# Side-chain edits in a minibinder against a nucleotide kinase

The target was a nucleotide kinase, an enzyme that transfers phosphate groups to nucleotides.

Target sequence: MKETKIISGFPAIGKSSLFKNNNDYSILDSDSIDFSWVDKTDKRNPDFPNNYIKHIKENIGKVDYILISTHHLVRKELENNKMDYTIVYPSIELKEEYMERIKKRGNTEAFAKIINDNWEKFIKEIESETFPKLIKLNKGQYLSDVISKI

Starting binder, 74 residues: SAQALVERFAELLERVKAGQLSLSLDAEIWRVLRAIAREPGQGAEAKQLVGYHDFEWEEAVERLERAGGKRSNN

Here is the predicted structure of the unmutated complex.
Amino acid sequence: MKETKIISGFPAIGKSSLFKNNNDYSILDSDSIDFSWVDKTDKRNPDFPNNYIKHIKENIGKVDYILISTHHLVRKELENNKMDYTIVYPSIELKEEYMERIKKRGNTEAFAKIINDNWEKFIKEIESETFPKLIKLNKGQYLSDVISKI
Amino acid sequence: SAQALVERFAELLERVKAGQLSLSLDAEIWRVLRAIAREPGQGAEAKQLVGYHDFEWEEAVERLERAGGKRSNN
């Protein structure tokens, strides 16, 4: 059985570079979006985030890493279930670097504006977390540069 | 368009930040988020926006509960 690590990543930390660079570990990119709606409807799934937590639990032991979103409710449920996880996020001074990364990804200007206008709030919220392990990315770093520390 | 939908989401999120917490606002936000998720190439963006909505909603609830002082639970 593998010792599975759960990673919550801030937007633009370089999740995709991880898949391109390697063969030494197995990764599940677990997209919470598939659990947020009642199937084939526009209705919020009342079981979210519990259905997503169940999915994560079912994959522990099967892969080396599970990549998850930074959803507040998901993180809260991980803590309530005592499921160790790591948040990987940018140093607060890297705002301009991350706005460039977001634009290069092809995100909308409206999405970029949301991140821009809430940058400090989002980073400070992460830094206030006491349950997860926190790994801060420095200038020019991506998830692949710190994966061994998780 | 994806741009127009994300702009609509941002408008609705400002109402949440202002404390407008109703079932109809929540339903409209989720319809908009689903529409964004259906746009080609926008799934990852929608994922992040769902998380930001949940974050702001929880904060607004907490602020209203503290200001109201009427909750009888712990």

The target site spanned helices and loops. It included hydrophobic residues (Trp37, Phe111, Ile114, Phe122), acidic ones (Asp31, Asp34, Asp42) and basic ones (Arg44, Lys121). All structures and effects reported here were computed, not measured.

## 1. Glu58→Phe

Binder Glu58, in helix 3, lay against target His72. The predicted result of Glu58→Phe was that binding deteriorated sharply from the starting design. No reliable pose emerged, but the position may suit a polar side chain better than an aromatic ring.

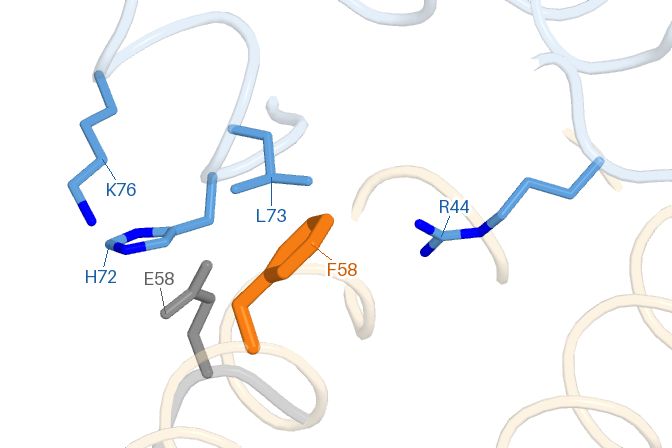
Glu58→Phe overlaid on the earlier pose, with the old side chain gray, the new one orange and target residues, including His72 and Lys76, blue. Only one of the repeated predictions is pictured each time, with dashes for its possible hydrogen bonds; the text counts only contacts that most of the models share.

## 2. Trp30→Asn and Gln42→Phe

Binder Trp30, in helix 2, contacted target Ser36, Trp37 and Arg44, while loop residue Gln42 grazed target Thr108. Modelled binding strength seemed far lower than for the running best. The variant could not be placed confidently, and neither edit could be singled out.

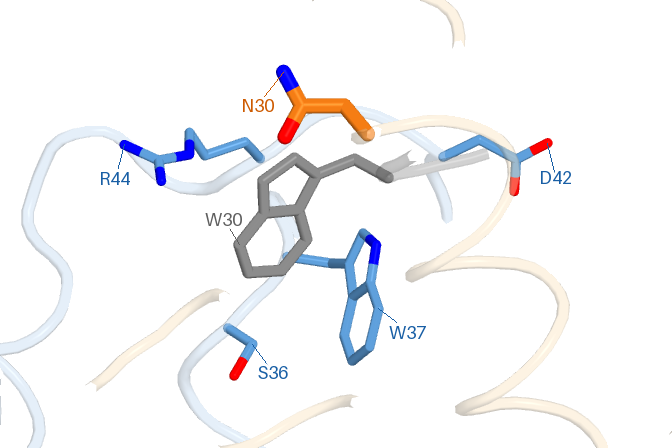
Trp30→Asn overlaid on the earlier pose, beside target Ser36, Trp37 and Arg44.

## 3. Val6→Ala and Glu45→Asp

Binder Val6 (helix 1) and Glu45 (helix 3) both touched target Phe111, and Glu45 hydrogen-bonded to target Asn107 and Thr108. The edited binder was predicted to underperform the running best by a wide margin. Its pose was uncertain; one or both shorter side chains may have fallen out of reach.

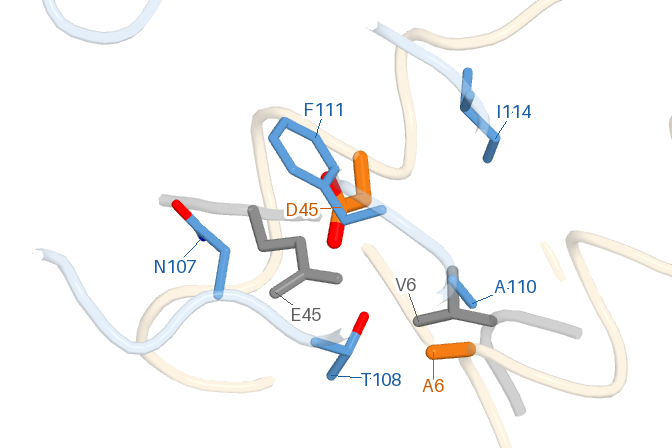
Val6→Ala and Glu45→Asp overlaid on the earlier pose, near target Asn107, Thr108 and Phe111.

## 4. Lys47→Ile and Tyr52→Leu

In binder helix 3, Lys47 touched target Ser69 near the like-charged Lys15, and Tyr52 rested on target Ile114, Ile115 and Phe122. With both edits in place, computed engagement was far worse than for the running best. No dependable pose showed why, though losing the aromatic ring may have contributed.

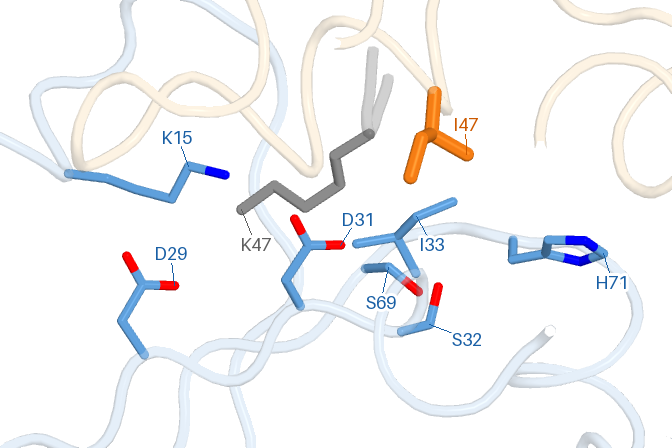
Lys47→Ile with target Lys15, Asp31 and Ser69.

## 5. Arg71→Val

Arg71, in a loop near the binder's C-terminus, had no stable target contact. Here Arg71→Val greatly raised predicted binding and was carried forward. Val71 made no lasting contact either. Elsewhere, binder Lys47 gained a salt bridge to target Asp31 and binder Asp26 lost one to target Arg44, but these shifts did not clearly explain the gain.

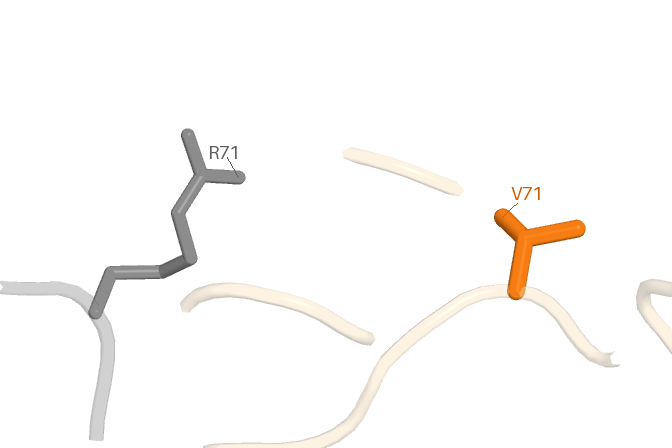
Arg71→Val, with the old binder overlaid on the new pose and no target residue near enough to draw.

## 6. Lys17→Arg, Leu33→Lys and Arg34→Met

Binder Lys17 (helix 1) brushed target Asn118. Binder Leu33 and Arg34 (helix 2) lay against target Trp37, and Arg34 also hydrogen-bonded to the target backbone at Asp39 and Thr41. As a result of the edits, much predicted affinity was lost. The pose was unresolved; replacing leucine with a charge beside the tryptophan was one possible cause.

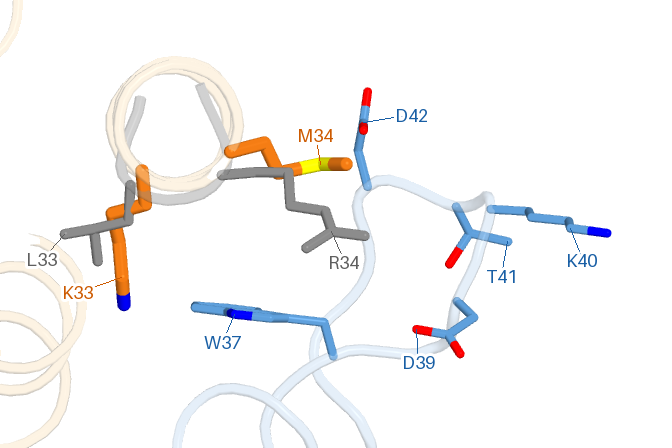
Leu33→Lys and Arg34→Met near target Trp37, Thr41 and Asp42.

## 7. Ala2→Ile

Binder Ala2, in helix 1, scarcely reached target Thr108. The prediction for Ala2→Ile was that binding deteriorated. Ile2 did pack against the threonine, but binder Glu45 lost its hydrogen bond to that residue's backbone while gaining one to target Asn107, possibly a poor exchange.

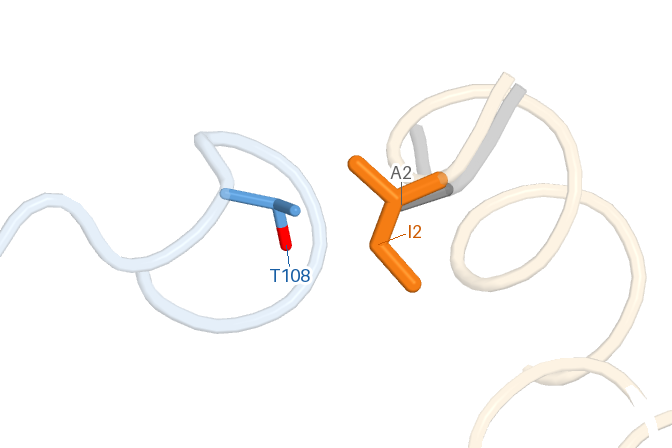
Ala2→Ile beside target Thr108.

## 8. Gln3→Ile, Arg31→Asn and Phe55→His

Binder Gln3 (helix 1) hydrogen-bonded to the target backbone at Glu109 and Ala110. Binder Arg31 (helix 2) touched target Asp42, and Phe55 (helix 3) met target His72, Lys121 and Glu125. Computed binding strength seemed far lower than for the running best. No trustworthy pose remained. Isoleucine lacks glutamine's hydrogen-bonding group, but its share of the loss was unknown.

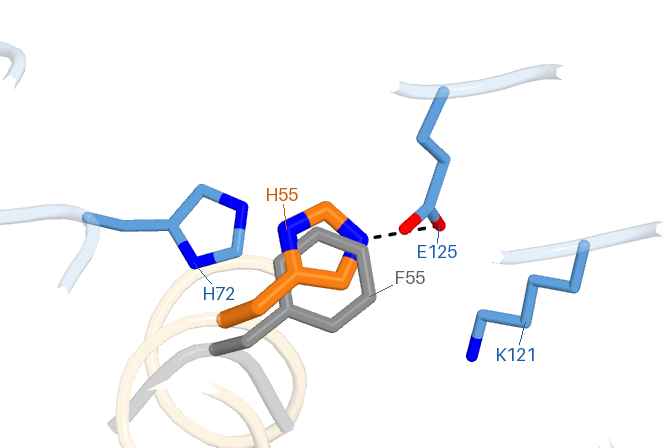
Phe55→His with target His72, Lys121 and Glu125.

## 9. Tyr52→Trp and Asp54→Glu

In binder helix 3, Tyr52 hydrogen-bonded to target Asn118, while Asp54 formed a salt bridge with target Arg44 and a hydrogen bond with His71. This variant was predicted to underperform the running best. The salt bridge survived but both hydrogen bonds disappeared, suggesting that the larger side chains fitted less precisely.

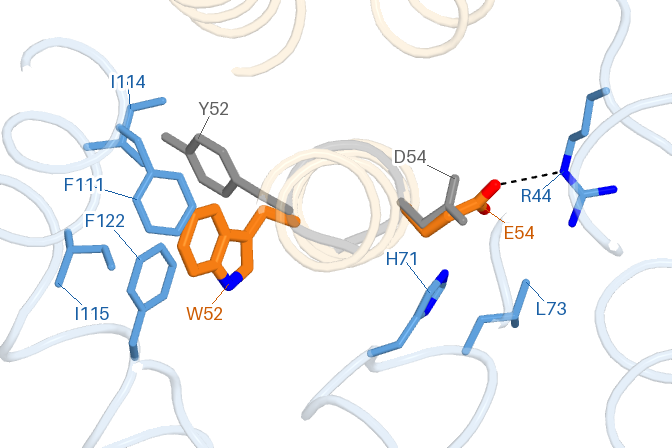
Tyr52→Trp and Asp54→Glu with target Arg44, His71, Ile114 and Phe122.

## 10. Trp30→Asn and Lys47→Glu

Binder Trp30 covered target Ser36, Trp37 and Arg44, and binder Lys47 paired with target Asp31 close to Lys15. With these edits in place, modelled engagement was better than for the running best, and both were kept. Asn30 still touched target Trp37 and Arg44. Glu47 hydrogen-bonded to target Ser32 and Ser69, which, with relief of the lysine repulsion, may have outweighed its own proximity to target Asp31.

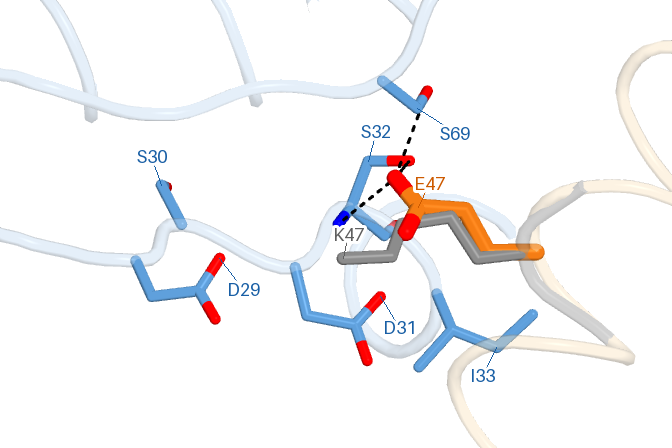
Lys47→Glu with target Asp31, Ser32 and Ser69.

## 11. Asn30→Trp and Glu59→Lys

Binder Asn30 touched target Trp37 and Arg44, and Glu59 (helix 3) formed a salt bridge with target Lys121. Here the edits kept predicted binding about steady and were not retained. Trp30 recovered its earlier contacts, while Lys59 lost the bridge. Either both changes mattered little or they cancelled.

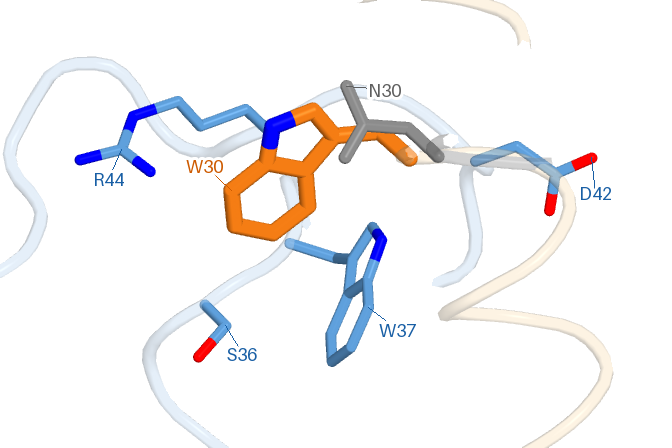
Asn30→Trp beside target Ser36, Trp37 and Arg44.

## 12. Glu47→Asn, Val50→Trp and His53→Glu

In binder helix 3, Glu47 hydrogen-bonded to target Ser32 and Ser69, whereas Val50 and His53 only skimmed the surface around target Arg44. Following these edits, predicted affinity fell steeply. Asn47 kept a bond to target Ser32 but lost Ser69, Trp50 pressed against target Ser36, Arg44, Phe48 and His71, and Glu53 found no stable partner. Lost hydrogen bonding or crowding could have been responsible.

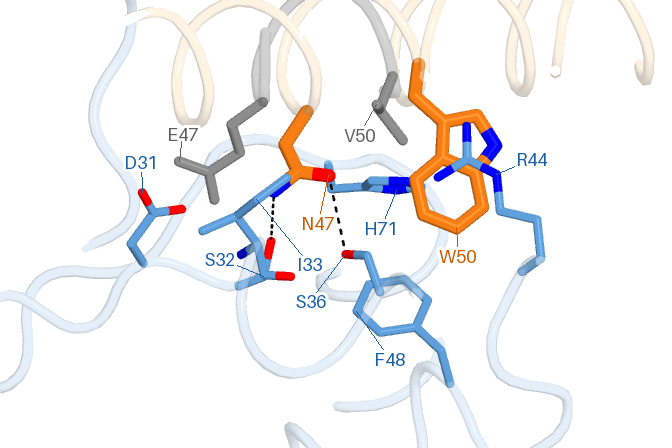
Glu47→Asn and Val50→Trp with target Ser32, Ser36, Arg44 and His71.

## 13. Asp54→Lys

Binder Asp54 engaged target Arg44, His71 and Leu73. For Asp54→Lys, the computed outcome was that binding deteriorated severely. Lys54 retained only the leucine contact. The charge reversal removed the salt bridge and hydrogen bond, and probably repelled the arginine.

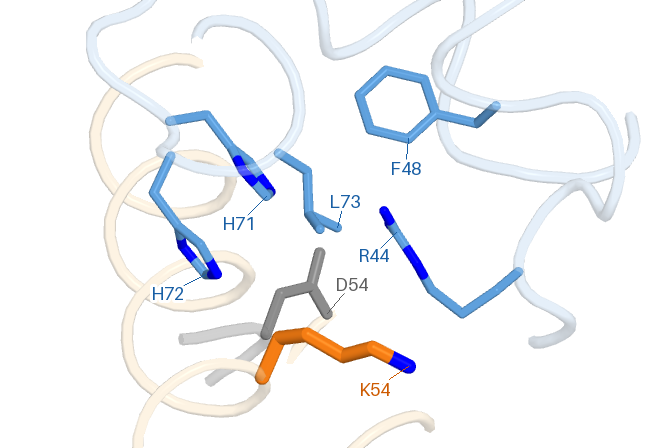
Asp54→Lys with target Arg44, His71 and Leu73.

## 14. Gln48→Phe

Binder Gln48, in helix 3, sat against target Pro11 and Phe111. Predicted binding strength for the Gln48→Phe variant seemed higher than for the running best, which it replaced. The ring kept both contacts and reached target Ile115 and Phe122, probably filling this hydrophobic pocket better than the polar amide had.

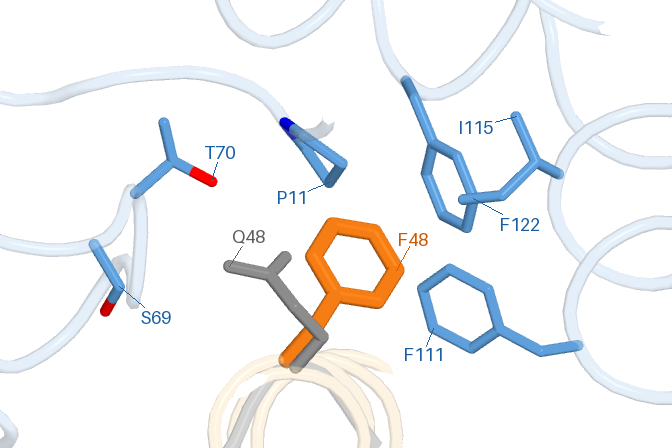
Gln48→Phe with target Pro11, Phe111, Ile115 and Phe122.

## 15. Arg34→Leu, Gln42→His and Gly43→Arg

Binder Arg34 contacted target Trp37, Asp42 and the nearby backbone. Binder Gln42 and Gly43 (helix 3) lightly touched target Thr108 and Asp31, respectively. The variant was predicted to outbind the running best, and all three edits were carried forward. Leu34 preserved the packing without the backbone hydrogen bonds, and His42 remained peripheral. Arg43 formed salt bridges with target Asp31 and Asp34, a plausible source of the gain, although it was not tested alone.

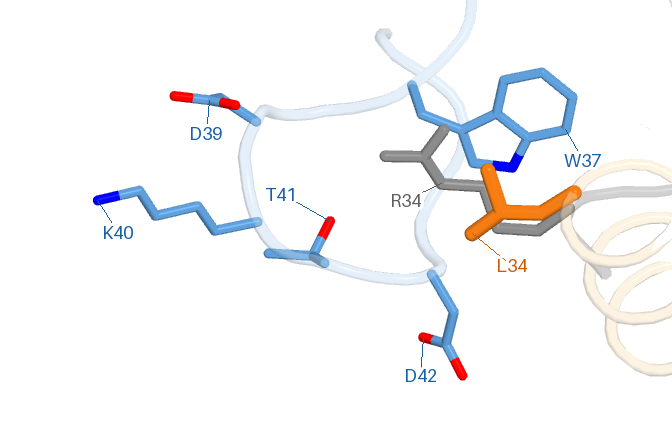
Arg34→Leu with target Trp37, Thr41 and Asp42.

## 16. Val6→Ile, Asn30→Trp and Leu34→Arg

Binder Val6 touched target Ala110 and Phe111, Asn30 hydrogen-bonded to target Arg44, and Leu34 met target Trp37 and Asp42. With the edits in place, the target was predicted to be engaged about as well as by the running best, which stood. Each new side chain added contacts, but binder Asp54 lost its salt bridge to target Arg44, perhaps offsetting them.

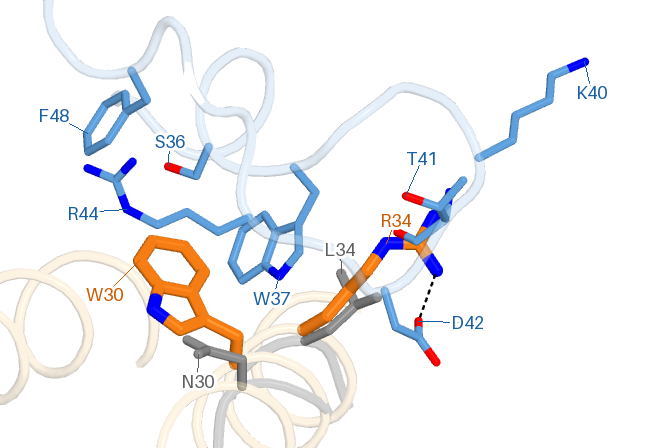
Asn30→Trp and Leu34→Arg near target Trp37, Asp42 and Arg44.

## 17. Ala46→Arg

Binder Ala46, in helix 3, made only glancing contact with target Ile33. Here Ala46→Arg lowered predicted binding. Arg46 paired with target Asp31 and packed against Ile33, but binder Arg43 and Glu47 both lost contact with that isoleucine, suggesting that the long side chain crowded its neighbours.

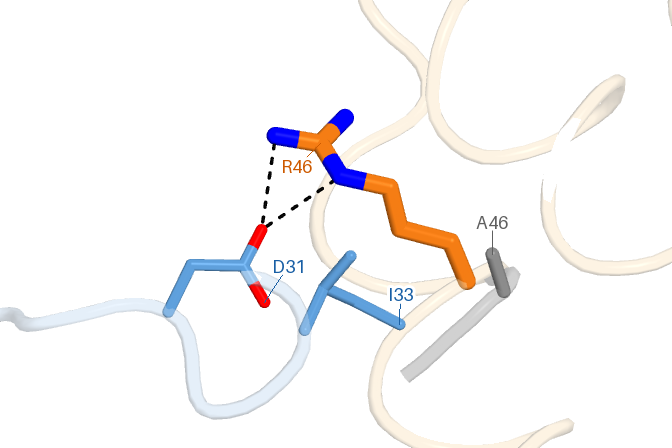
Ala46→Arg beside target Asp31 and Ile33.

## 18. Lys17→Ser and Leu34→Arg

Binder Lys17 grazed target Asn118, and Leu34 rested on target Trp37 and Asp42. As a result of the edits, predicted affinity was essentially neither gained nor lost, and neither was kept. Ser17 had no persistent contact. Arg34 added a salt bridge to target Asp42 and a hydrogen bond to the Thr41 backbone, so the packing shared by leucine and arginine may have sufficed.

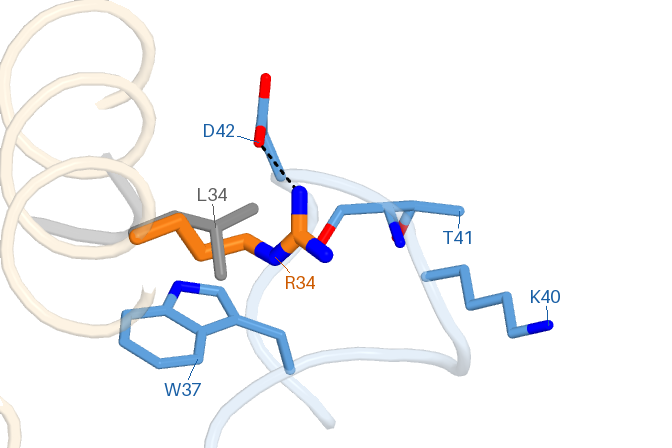
Leu34→Arg with target Trp37, Lys40, Thr41 and Asp42.

## The resulting design

The overall best came from trial 15 and was predicted to bind far better than the start. It carried Trp30→Asn, Arg34→Leu, Gln42→His, Gly43→Arg, Lys47→Glu, Gln48→Phe and Arg71→Val.

Final sequence: SAQALVERFAELLERVKAGQLSLSLDAEINRVLLAIAREPGHRAEAEFLVGYHDFEWEEAVERLERAGGKVSNN

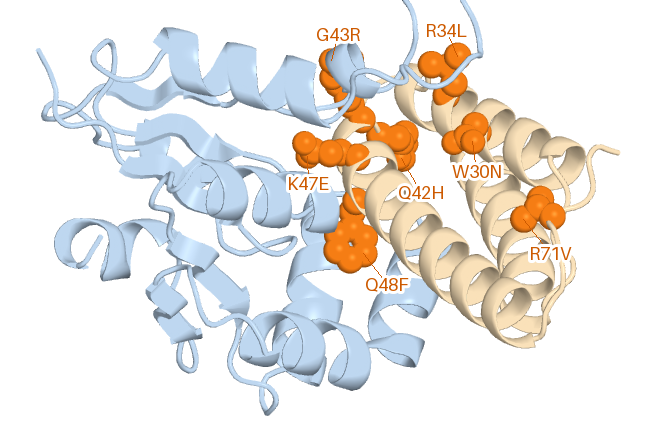
The final complex, with the target pale blue, the binder pale orange and side chains that differ from the start as orange spheres.

## What the predictions favored

Binder helix 3 carried most of the interface. Single edits gave the clearest evidence, favoring phenylalanine at binder position 48 in the pocket around target Phe111, aspartate at 54 facing target Arg44 and His71, a small residue at 46 and glutamate over phenylalanine at 58. Valine was strongly favored over arginine at 71, without a clear structural reason.

Combined edits suggested glutamate at binder position 47 near target Ser32, arginine at 43 facing target Asp31 and Asp34, and retention of binder Gln3, Leu33, Glu45, Tyr52 and Phe55. Binder positions 6 (valine or isoleucine), 30 (asparagine or tryptophan) and 34 (leucine or arginine) appeared more tolerant.

The predictions disfavored a positive charge at binder position 54 and added bulk at 2, 46 and possibly 50, where new contacts came with the loss of existing ones.